# Designing a minibinder against elongation factor 1-beta

This site poses a problem of mixed chemistry. Its strands and loops set oily side chains beside charged ones and exposed backbone, so a binder must cover nonpolar surface without stranding polar groups away from water. The target is elongation factor 1-beta from an unclassified Methanomassiliicoccales organism, possibly just one domain of it, and the binder has 92 residues and three helices.

Target sequence: MGQVASVHTLMSEDPDFNYEKLGNDLQSLVPSGIKVIRTEVKPLAFGLKMLEVTCIMQDAAGLIEELEKVYSSIEGISNVEVKEVGLI

Starting binder: QEEENEMFELMEELVKEADGGSSRSFRRFIRLYKLFNKLLKIFEKILEKMEKQAKDGEDKKKVELLRKEYEEEQKKFEKLFKEFLERWRRSQ

Computed backbone of the complex, before any changes:
Amino acid sequence: MGQVASVHTLMSEDPDFNYEKLGNDLQSLVPSGIKVIRTEVKPLAFGLKMLEVTCIMQDAAGLIEELEKVYSSIEGISNVEVKEVGLI
Amino acid sequence: QEEENEMFELMEELVKEADGGSSRSFRRFIRLYKLFNKLLKIFEKILEKMEKQAKDGEDKKKVELLRKEYEEEQKKFEKLFKEFLERWRRSQ
Repeated sequence: MGQVASVHTLMSEDPDFNYEKLGNDLQSLVPSGIKVIRTEVKPLAFGLKMLEVTCIMQDAAGLIEELEKVYSSIEGISNVEVKEVGLI
Repeated sequence: QEEENEMFELMEELVKEADGGSSRSFRRFIRLYKLFNKLLKIFEKILEKMEKQAKDGEDKKKVELLRKEYEEEQKKFEKLFKEFLERWRRSQ
């Protein structure tokens, strides 16, 4: 059974959103069995920022969907976009 | 290239994929289009606040410069949207 890596972009409609704090807290928020291996605050567009999150998990049905539901439920996050999902 | 914003990088990649005409590429395009519109609304609110708080000619010039940069970025993105749709439709 292989592992899956996912890369997502999380964005807030609040231009002052504290992406660094979210990145630091994120491991405690994601579903069991998912490891947050990288978070990075990046420019998105128009001087606005976003949080890029890279996770690894077992290749199990529904885990990606659970992760995306958690991302969408984070207070202050209005958009969740997948950048990449693949076997590693 | 490394200093470009993430939206342009994602859109440029999607435009290259448009020739394949896949439903997946179209859905990703629509999601990015919706995100783009949200970003425009946020930025317009920021500019409006700055215009109301502008107290001298220097502040007004700063706002005008930002609005100009915003319009240039918007035009570039709109060109990418059109290019994606043109290629995607041609592949149908």

Every structure and effect described here is a model's prediction, untested by experiment. Each mutant is made from, and compared with, the best design so far, called the incumbent. Residues belong to the binder unless identified as the target's.

## 1. Position 73

The first substitution is E to I at position 73, in helix 3, where glutamate lies against target F46 and hydrogen-bonds to its backbone. Predicted affinity decreases sharply, and the starting design stays. The model cannot place this mutant reliably. Isoleucine's side chain cannot hydrogen-bond, which probably explains the loss.

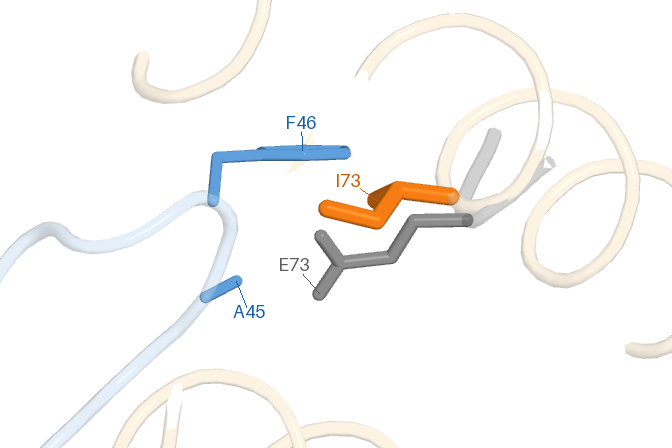
E to I at position 73, overlaid on the incumbent's pose near target A45 and F46, with the old side chain gray, the new one orange and target residues blue. Here and below, any dashes link polar atoms that lie close in one sampled model; some don't hold up in repeat predictions, and the text doesn't count them.

## 2. Positions 39 and 43

Helix 2 receives L to F at position 39 and F to L at position 43. L39 touches target M11, L44, F46 and L48, while F43 meets target F46. The calculation strongly disfavors the pair, which is dropped. No dependable pose emerges, and neither substitution can be blamed individually.

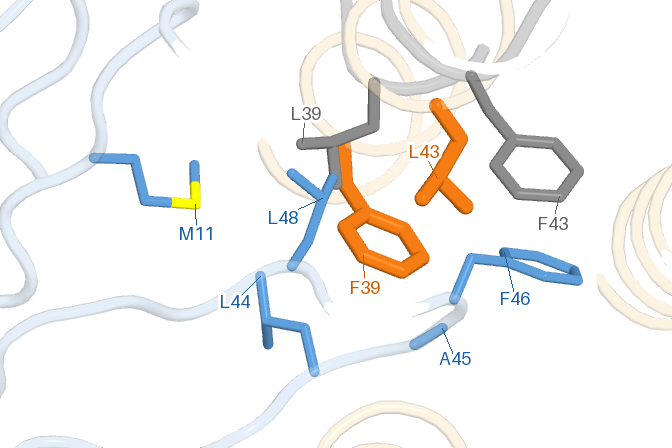
L to F at position 39 and F to L at position 43, with target M11, L44, A45, F46 and L48.

## 3. Position 42

I to N at position 42 replaces a helix 2 side chain resting on target E13 and L48. The mutant is predicted to bind far worse and is discarded. Its placement is uncertain, but a polar amide plausibly makes a poor cover for the target's leucine.

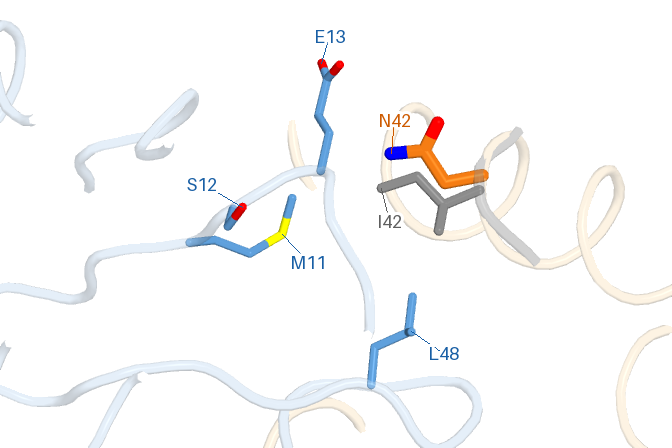
I to N at position 42, overlaid on the incumbent's pose near target M11, E13 and L48.

## 4. Positions 6 and 31

This mutant combines E to V at position 6 with R to Y at position 31. E6, in helix 1, touches target L44 and M50, bonds backbone to backbone with target P43, and forms a salt bridge with target K83 while sitting near the like-charged target E52. R31, in helix 2, pairs with target E81.

The combination is predicted to strengthen binding and becomes the incumbent. V6 touches target P43, and its backbone now bonds to target L44. Y31 hydrogen-bonds to target T9 and spreads over target E81, V82 and K83. Relieved repulsion, broader ring contact or both may outweigh the lost salt bridges.

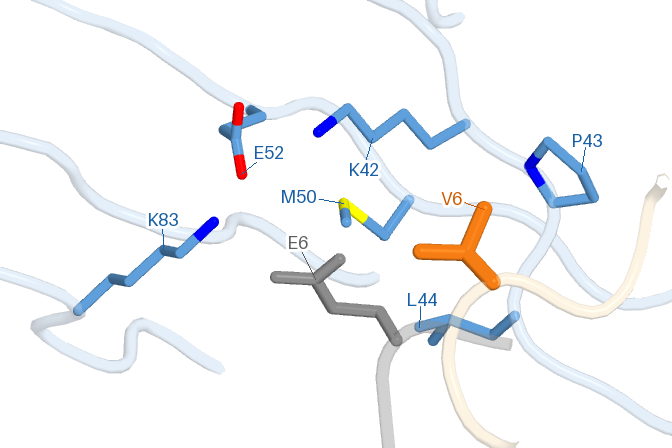
E to V at position 6, with target P43, L44, M50, E52 and K83.

## 5. Position 77

F to L at position 77 shrinks a helix 3 residue that only grazes target F46. Predicted affinity decreases, so phenylalanine stays. The mutant has no trustworthy pose, and so faint an original contact does little to explain the result.

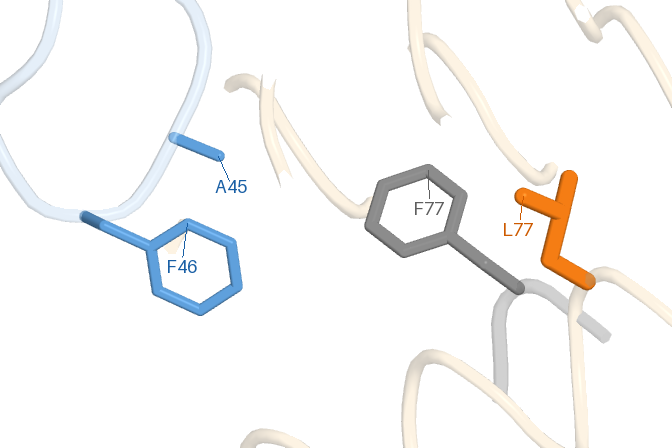
F to L at position 77, with target A45 and F46.

## 6. Positions 7, 10 and 39

The substitutions are M to L at position 7, L to E at position 10 and L to A at position 39. M7 touches target L44 and bonds to its backbone, L10 has no lasting target contact, and L39 meets target L44, A45, F46 and L48.

The calculation favors this mutant, and all three carry forward. L7 still touches target L44, E10 has no stable partner, and A39 keeps target L44 and F46. L35 gains target M50, although V6 and L7 lack their earlier backbone bonds. Alanine may let helix 2 settle differently, but its contribution is not isolated.

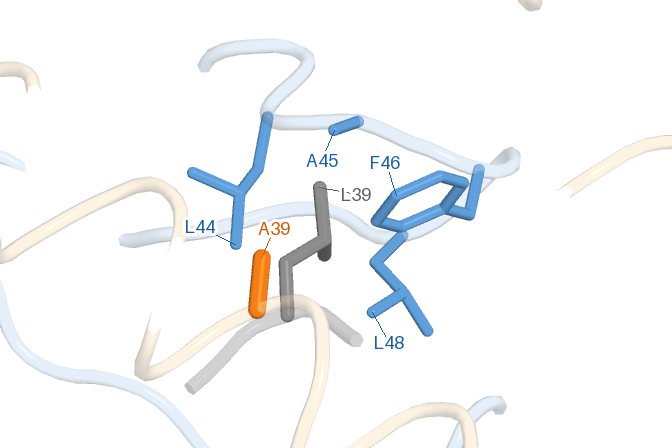
L to A at position 39, with target L44, A45, F46 and L48.

## 7. Positions 7 and 24

L to I at position 7 alters a contact with target L44, and R to I at position 24 removes a salt bridge to target E84. Predicted affinity is essentially unchanged, and the incumbent stands. I7 keeps the leucine contact while I24 finds no partner, suggesting that this salt bridge is dispensable.

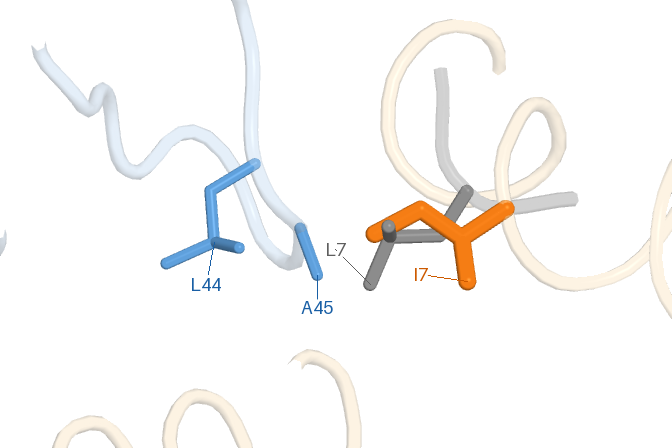
L to I at position 7, with target L44 and A45.

## 8. Position 41

K to R at position 41 changes a helix 2 residue with no persistent target contact. The calculation is indifferent, so lysine remains. Arginine preserves the charge and likewise stays clear of the target.

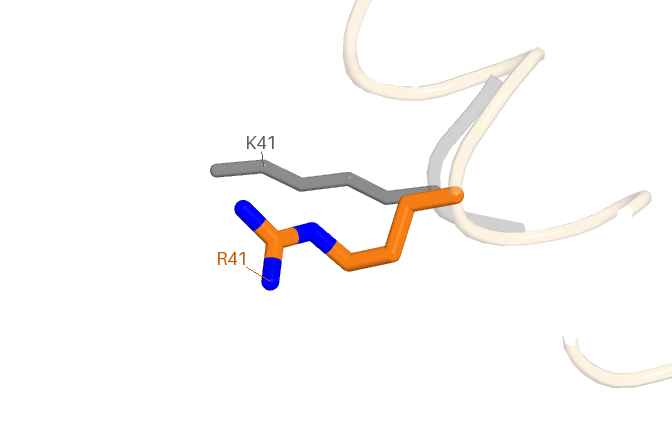
K to R at position 41, with no target residue near enough to draw.

## 9. Position 34

In helix 2, K to Y at position 34 replaces a lysine lying against target E81. This is predicted to weaken binding and is rejected. Tyrosine only brushes that glutamate, and K38 shifts toward it from target N79. A flexible, positive side chain probably suits this acidic neighbor better.

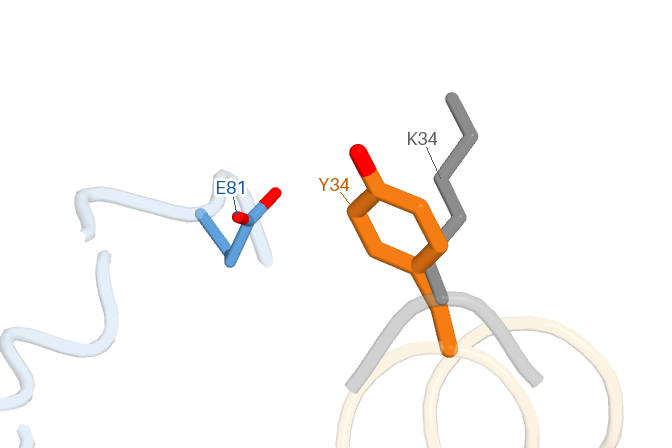
K to Y at position 34, with target E81.

## 10. Positions 7 and 34

L to Y at position 7 accompanies K to R at position 34. The old residues touch target L44 and E81, respectively. The mutant is predicted to bind about equally well and is not adopted. Both contacts survive, and Y7 adds a hydrogen bond to the backbone of target P43. Lost contacts, including those of A39 and Y70 with target F46, may offset that gain.

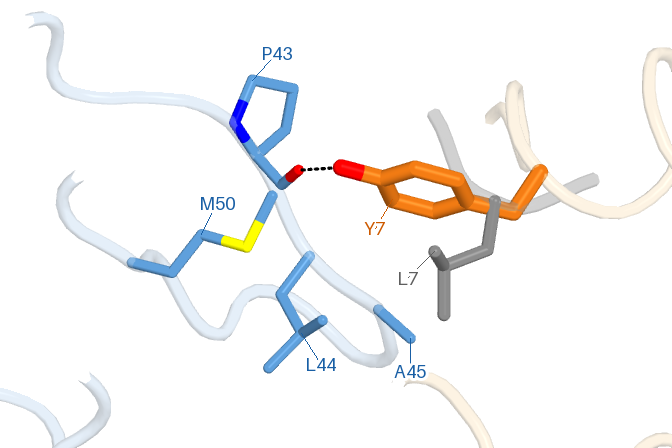
L to Y at position 7, with target P43, L44, A45 and M50.

## 11. Positions 36 and 39

Next come F to I at position 36 and A to F at position 39. Both old residues touch target F46, and A39 also meets target L44. Predicted affinity holds roughly level, leaving the incumbent in place. F39 extends to target A45 and L48 while I36 loses contact, perhaps an even trade. Position 39 can thus accommodate a ring in this setting, despite mutant 2.

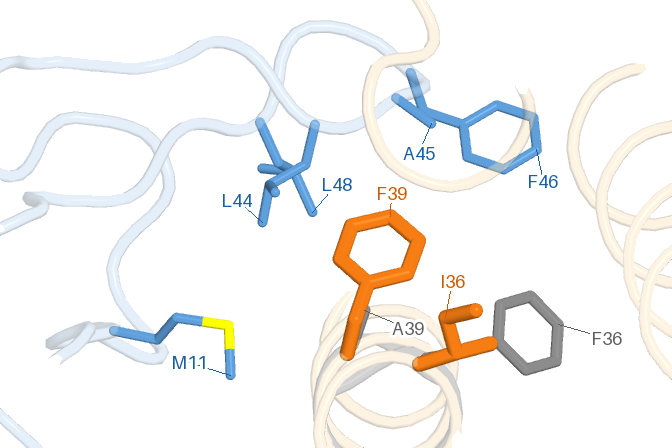
F to I at position 36 and A to F at position 39, with target L44, A45, F46 and L48.

## 12. Position 5

N to T at position 5 changes a loop residue touching target A45, just before helix 1. The substitution is predicted to boost binding and is kept. T5 adds contact with target L44 and hydrogen-bonds to its backbone. V6 gains target K42 and M50 and a backbone bond to target P43. Threonine, with both a hydroxyl and a methyl, seems to seat this segment against the target's strand.

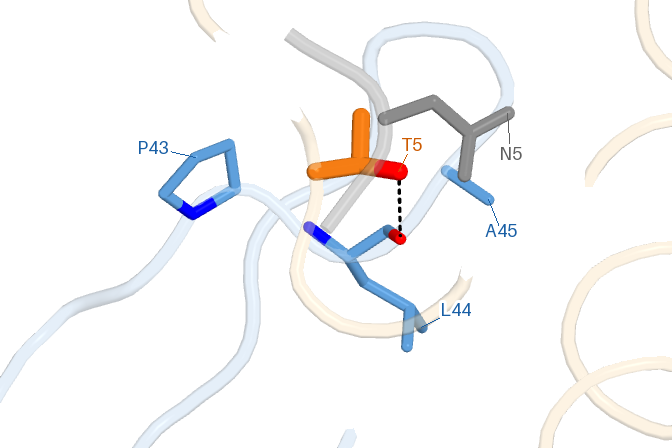
N to T at position 5, with target P43, L44 and A45.

## 13. Position 13

E to Q at position 13 neutralizes a helix 1 residue with no regular target partner. Predicted binding hardly moves, and glutamate is retained. Glutamine makes no lasting contact either, so this charge appears unimportant.

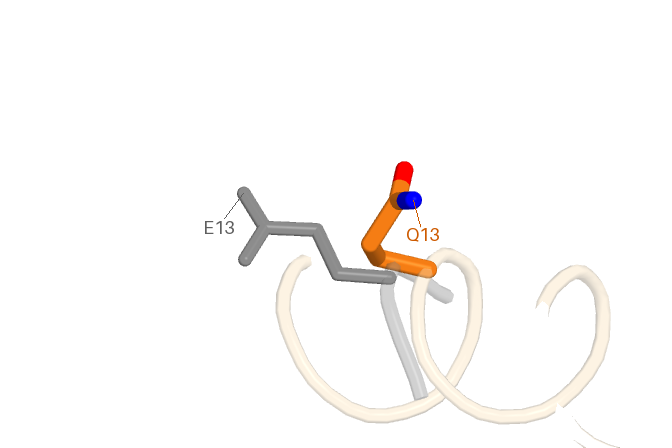
E to Q at position 13, with no target residue close enough to show.

## 14. Position 41

K to R at position 41 returns on the current incumbent, where lysine still has no target partner. The calculation shows no clear preference, and lysine stays. Arginine again sits outside the interface.

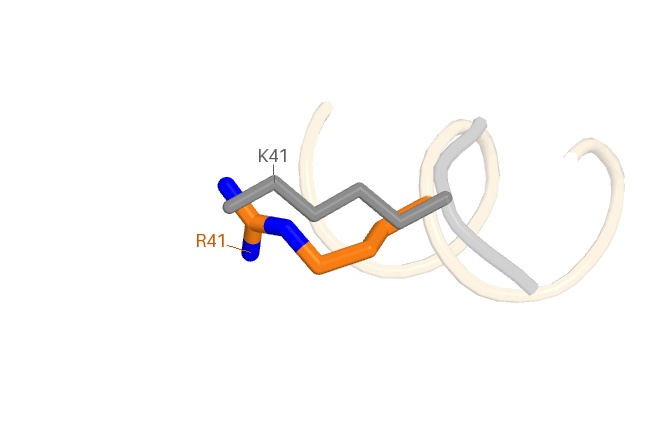
K to R at position 41, with no target residue within drawing range.

## 15. Positions 40 and 46

Helix 2 takes L to V at position 40, which touches target F46, and I to L at position 46, which touches target P15. Predicted affinity increases, and both carry forward. Each new residue keeps the same partner, while K45 loses some contact with target E13. A subtler improvement in fit is possible, but the contacts do not explain the gain.

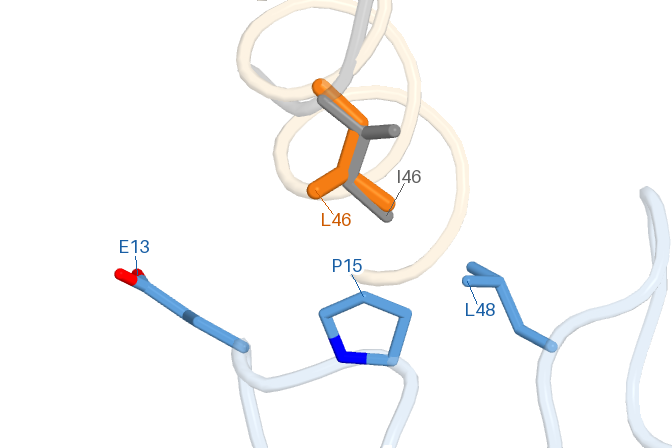
I to L at position 46, with target E13, P15 and L48.

## 16. Position 77

F to M at position 77 replaces a ring that now rests on target A45 and F46. The change is predicted to diminish binding and is set aside. M77 makes no sustained contact, and T5 loses its hydrogen bond to target L44. Flexible methionine may hold this spot less firmly.

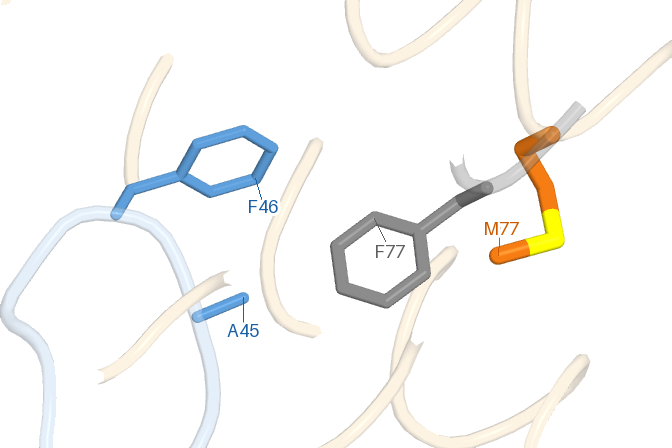
F to M at position 77, with target A45 and F46.

## 17. Position 43

F to Q at position 43 removes a ring touching target F46 and L48. This mutant is predicted to bind better and becomes the incumbent. Q43 keeps target F46, Q74 now reaches it too, and Y70 hydrogen-bonds to its backbone. The slimmer, polar side chain may give helix 3 better access to that loop.

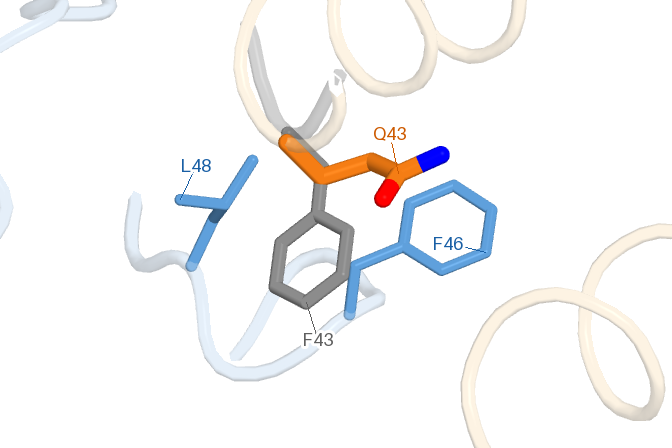
F to Q at position 43, with target F46 and L48.

## 18. Positions 38, 70 and 77

This mutant has K to E at position 38, Y to F at position 70 and F to L at position 77. K38 touches target M11 and N79 and forms a salt bridge with target E13. Y70 touches target F46 and bonds to its backbone, while F77 meets target A45 and F46.

The trio is favored by the calculation and adopted. E38 keeps target M11 and N79 but faces a like charge in target E13. F70 and L77 both touch target F46, and V6 and A39 gain target L44. Better nonpolar fit may outweigh the lost polar bonds, though no single substitution earns the credit. Leucine at position 77 was disfavored in mutant 5, so its surroundings probably matter.

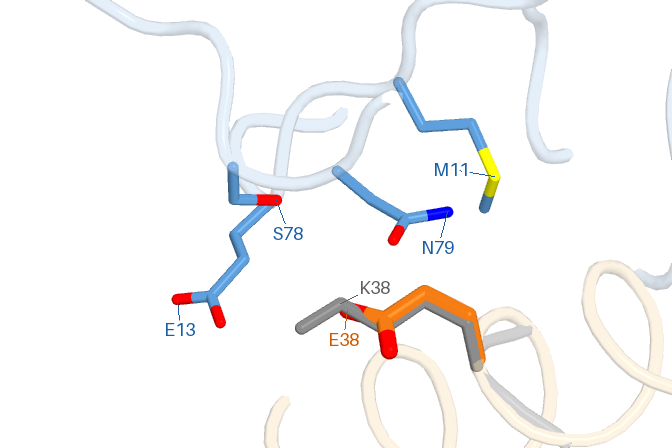
K to E at position 38, with target M11, E13, S78 and N79.

## 19. Position 7

L to W at position 7 enlarges a residue that touches target L44 and A45 and bonds backbone to backbone with the former. Predicted affinity decreases steeply, and leucine stays. W7 keeps both neighbors but lacks the backbone bond, while T5 loses target L44 and A45 and V6 loses target K42. Tyrosine was tolerated in mutant 10, so tryptophan's greater bulk may be what dislodges this segment.

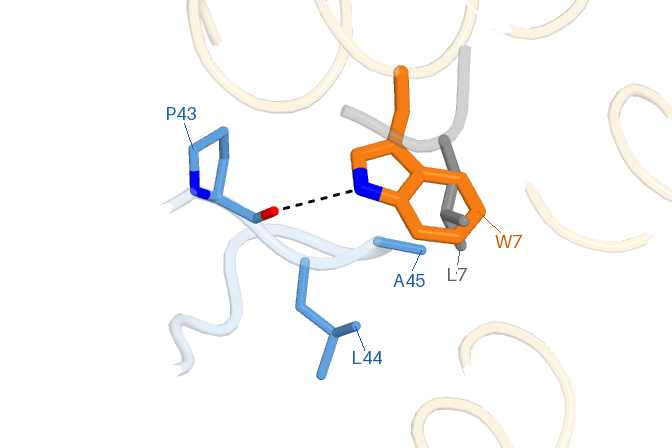
L to W at position 7, with the old binder overlaid on the new pose beside target P43, L44 and A45.

## The resulting design

Mutant 18 is the best overall. It is predicted to bind far better than the starting design, and its interface is modelled with confidence.

Final binder: QEEETVLFEEMEELVKEADGGSSRSFRRFIYLYKLFNEAVKIQEKLLEKMEKQAKDGEDKKKVELLRKEFEEEQKKLEKLFKEFLERWRRSQ

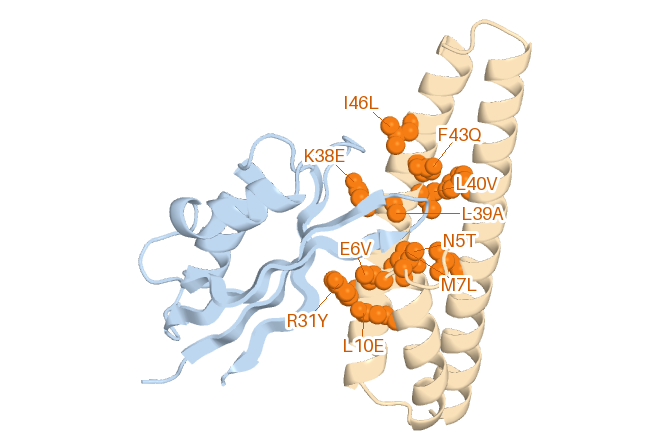
The whole final complex, with the target pale blue, the binder pale orange and side chains that differ from the start as orange spheres.

## What this target wants

The predictions favor a binder that surrounds target F46, here using F36, A39, V40, Q43, F70, E73, Q74 and L77. This shell is largely nonpolar, but glutamate is preferred to isoleucine at position 73, where it bonds to the target's backbone, and glutamine to phenylalanine at position 43.

Along target K42 to A45, the calculation favors T5, V6 and L7, modestly sized residues that allow backbone pairing. On helix 2, it favors nonpolar I42 against target L48 and a long, positive side chain at position 34 beside target E81. Y31 across the target's strands and L46 on target P15 also belong to the favored design, though neither was tested alone.

The substitutions to avoid, by prediction, include tryptophan at position 7, tyrosine at 34, asparagine at 42 and methionine at 77, while changes at positions 13 and 41 offer little. Several salt bridges disappear in favored mutants, suggesting that close fit and backbone hydrogen bonds matter more here than pairing every charge.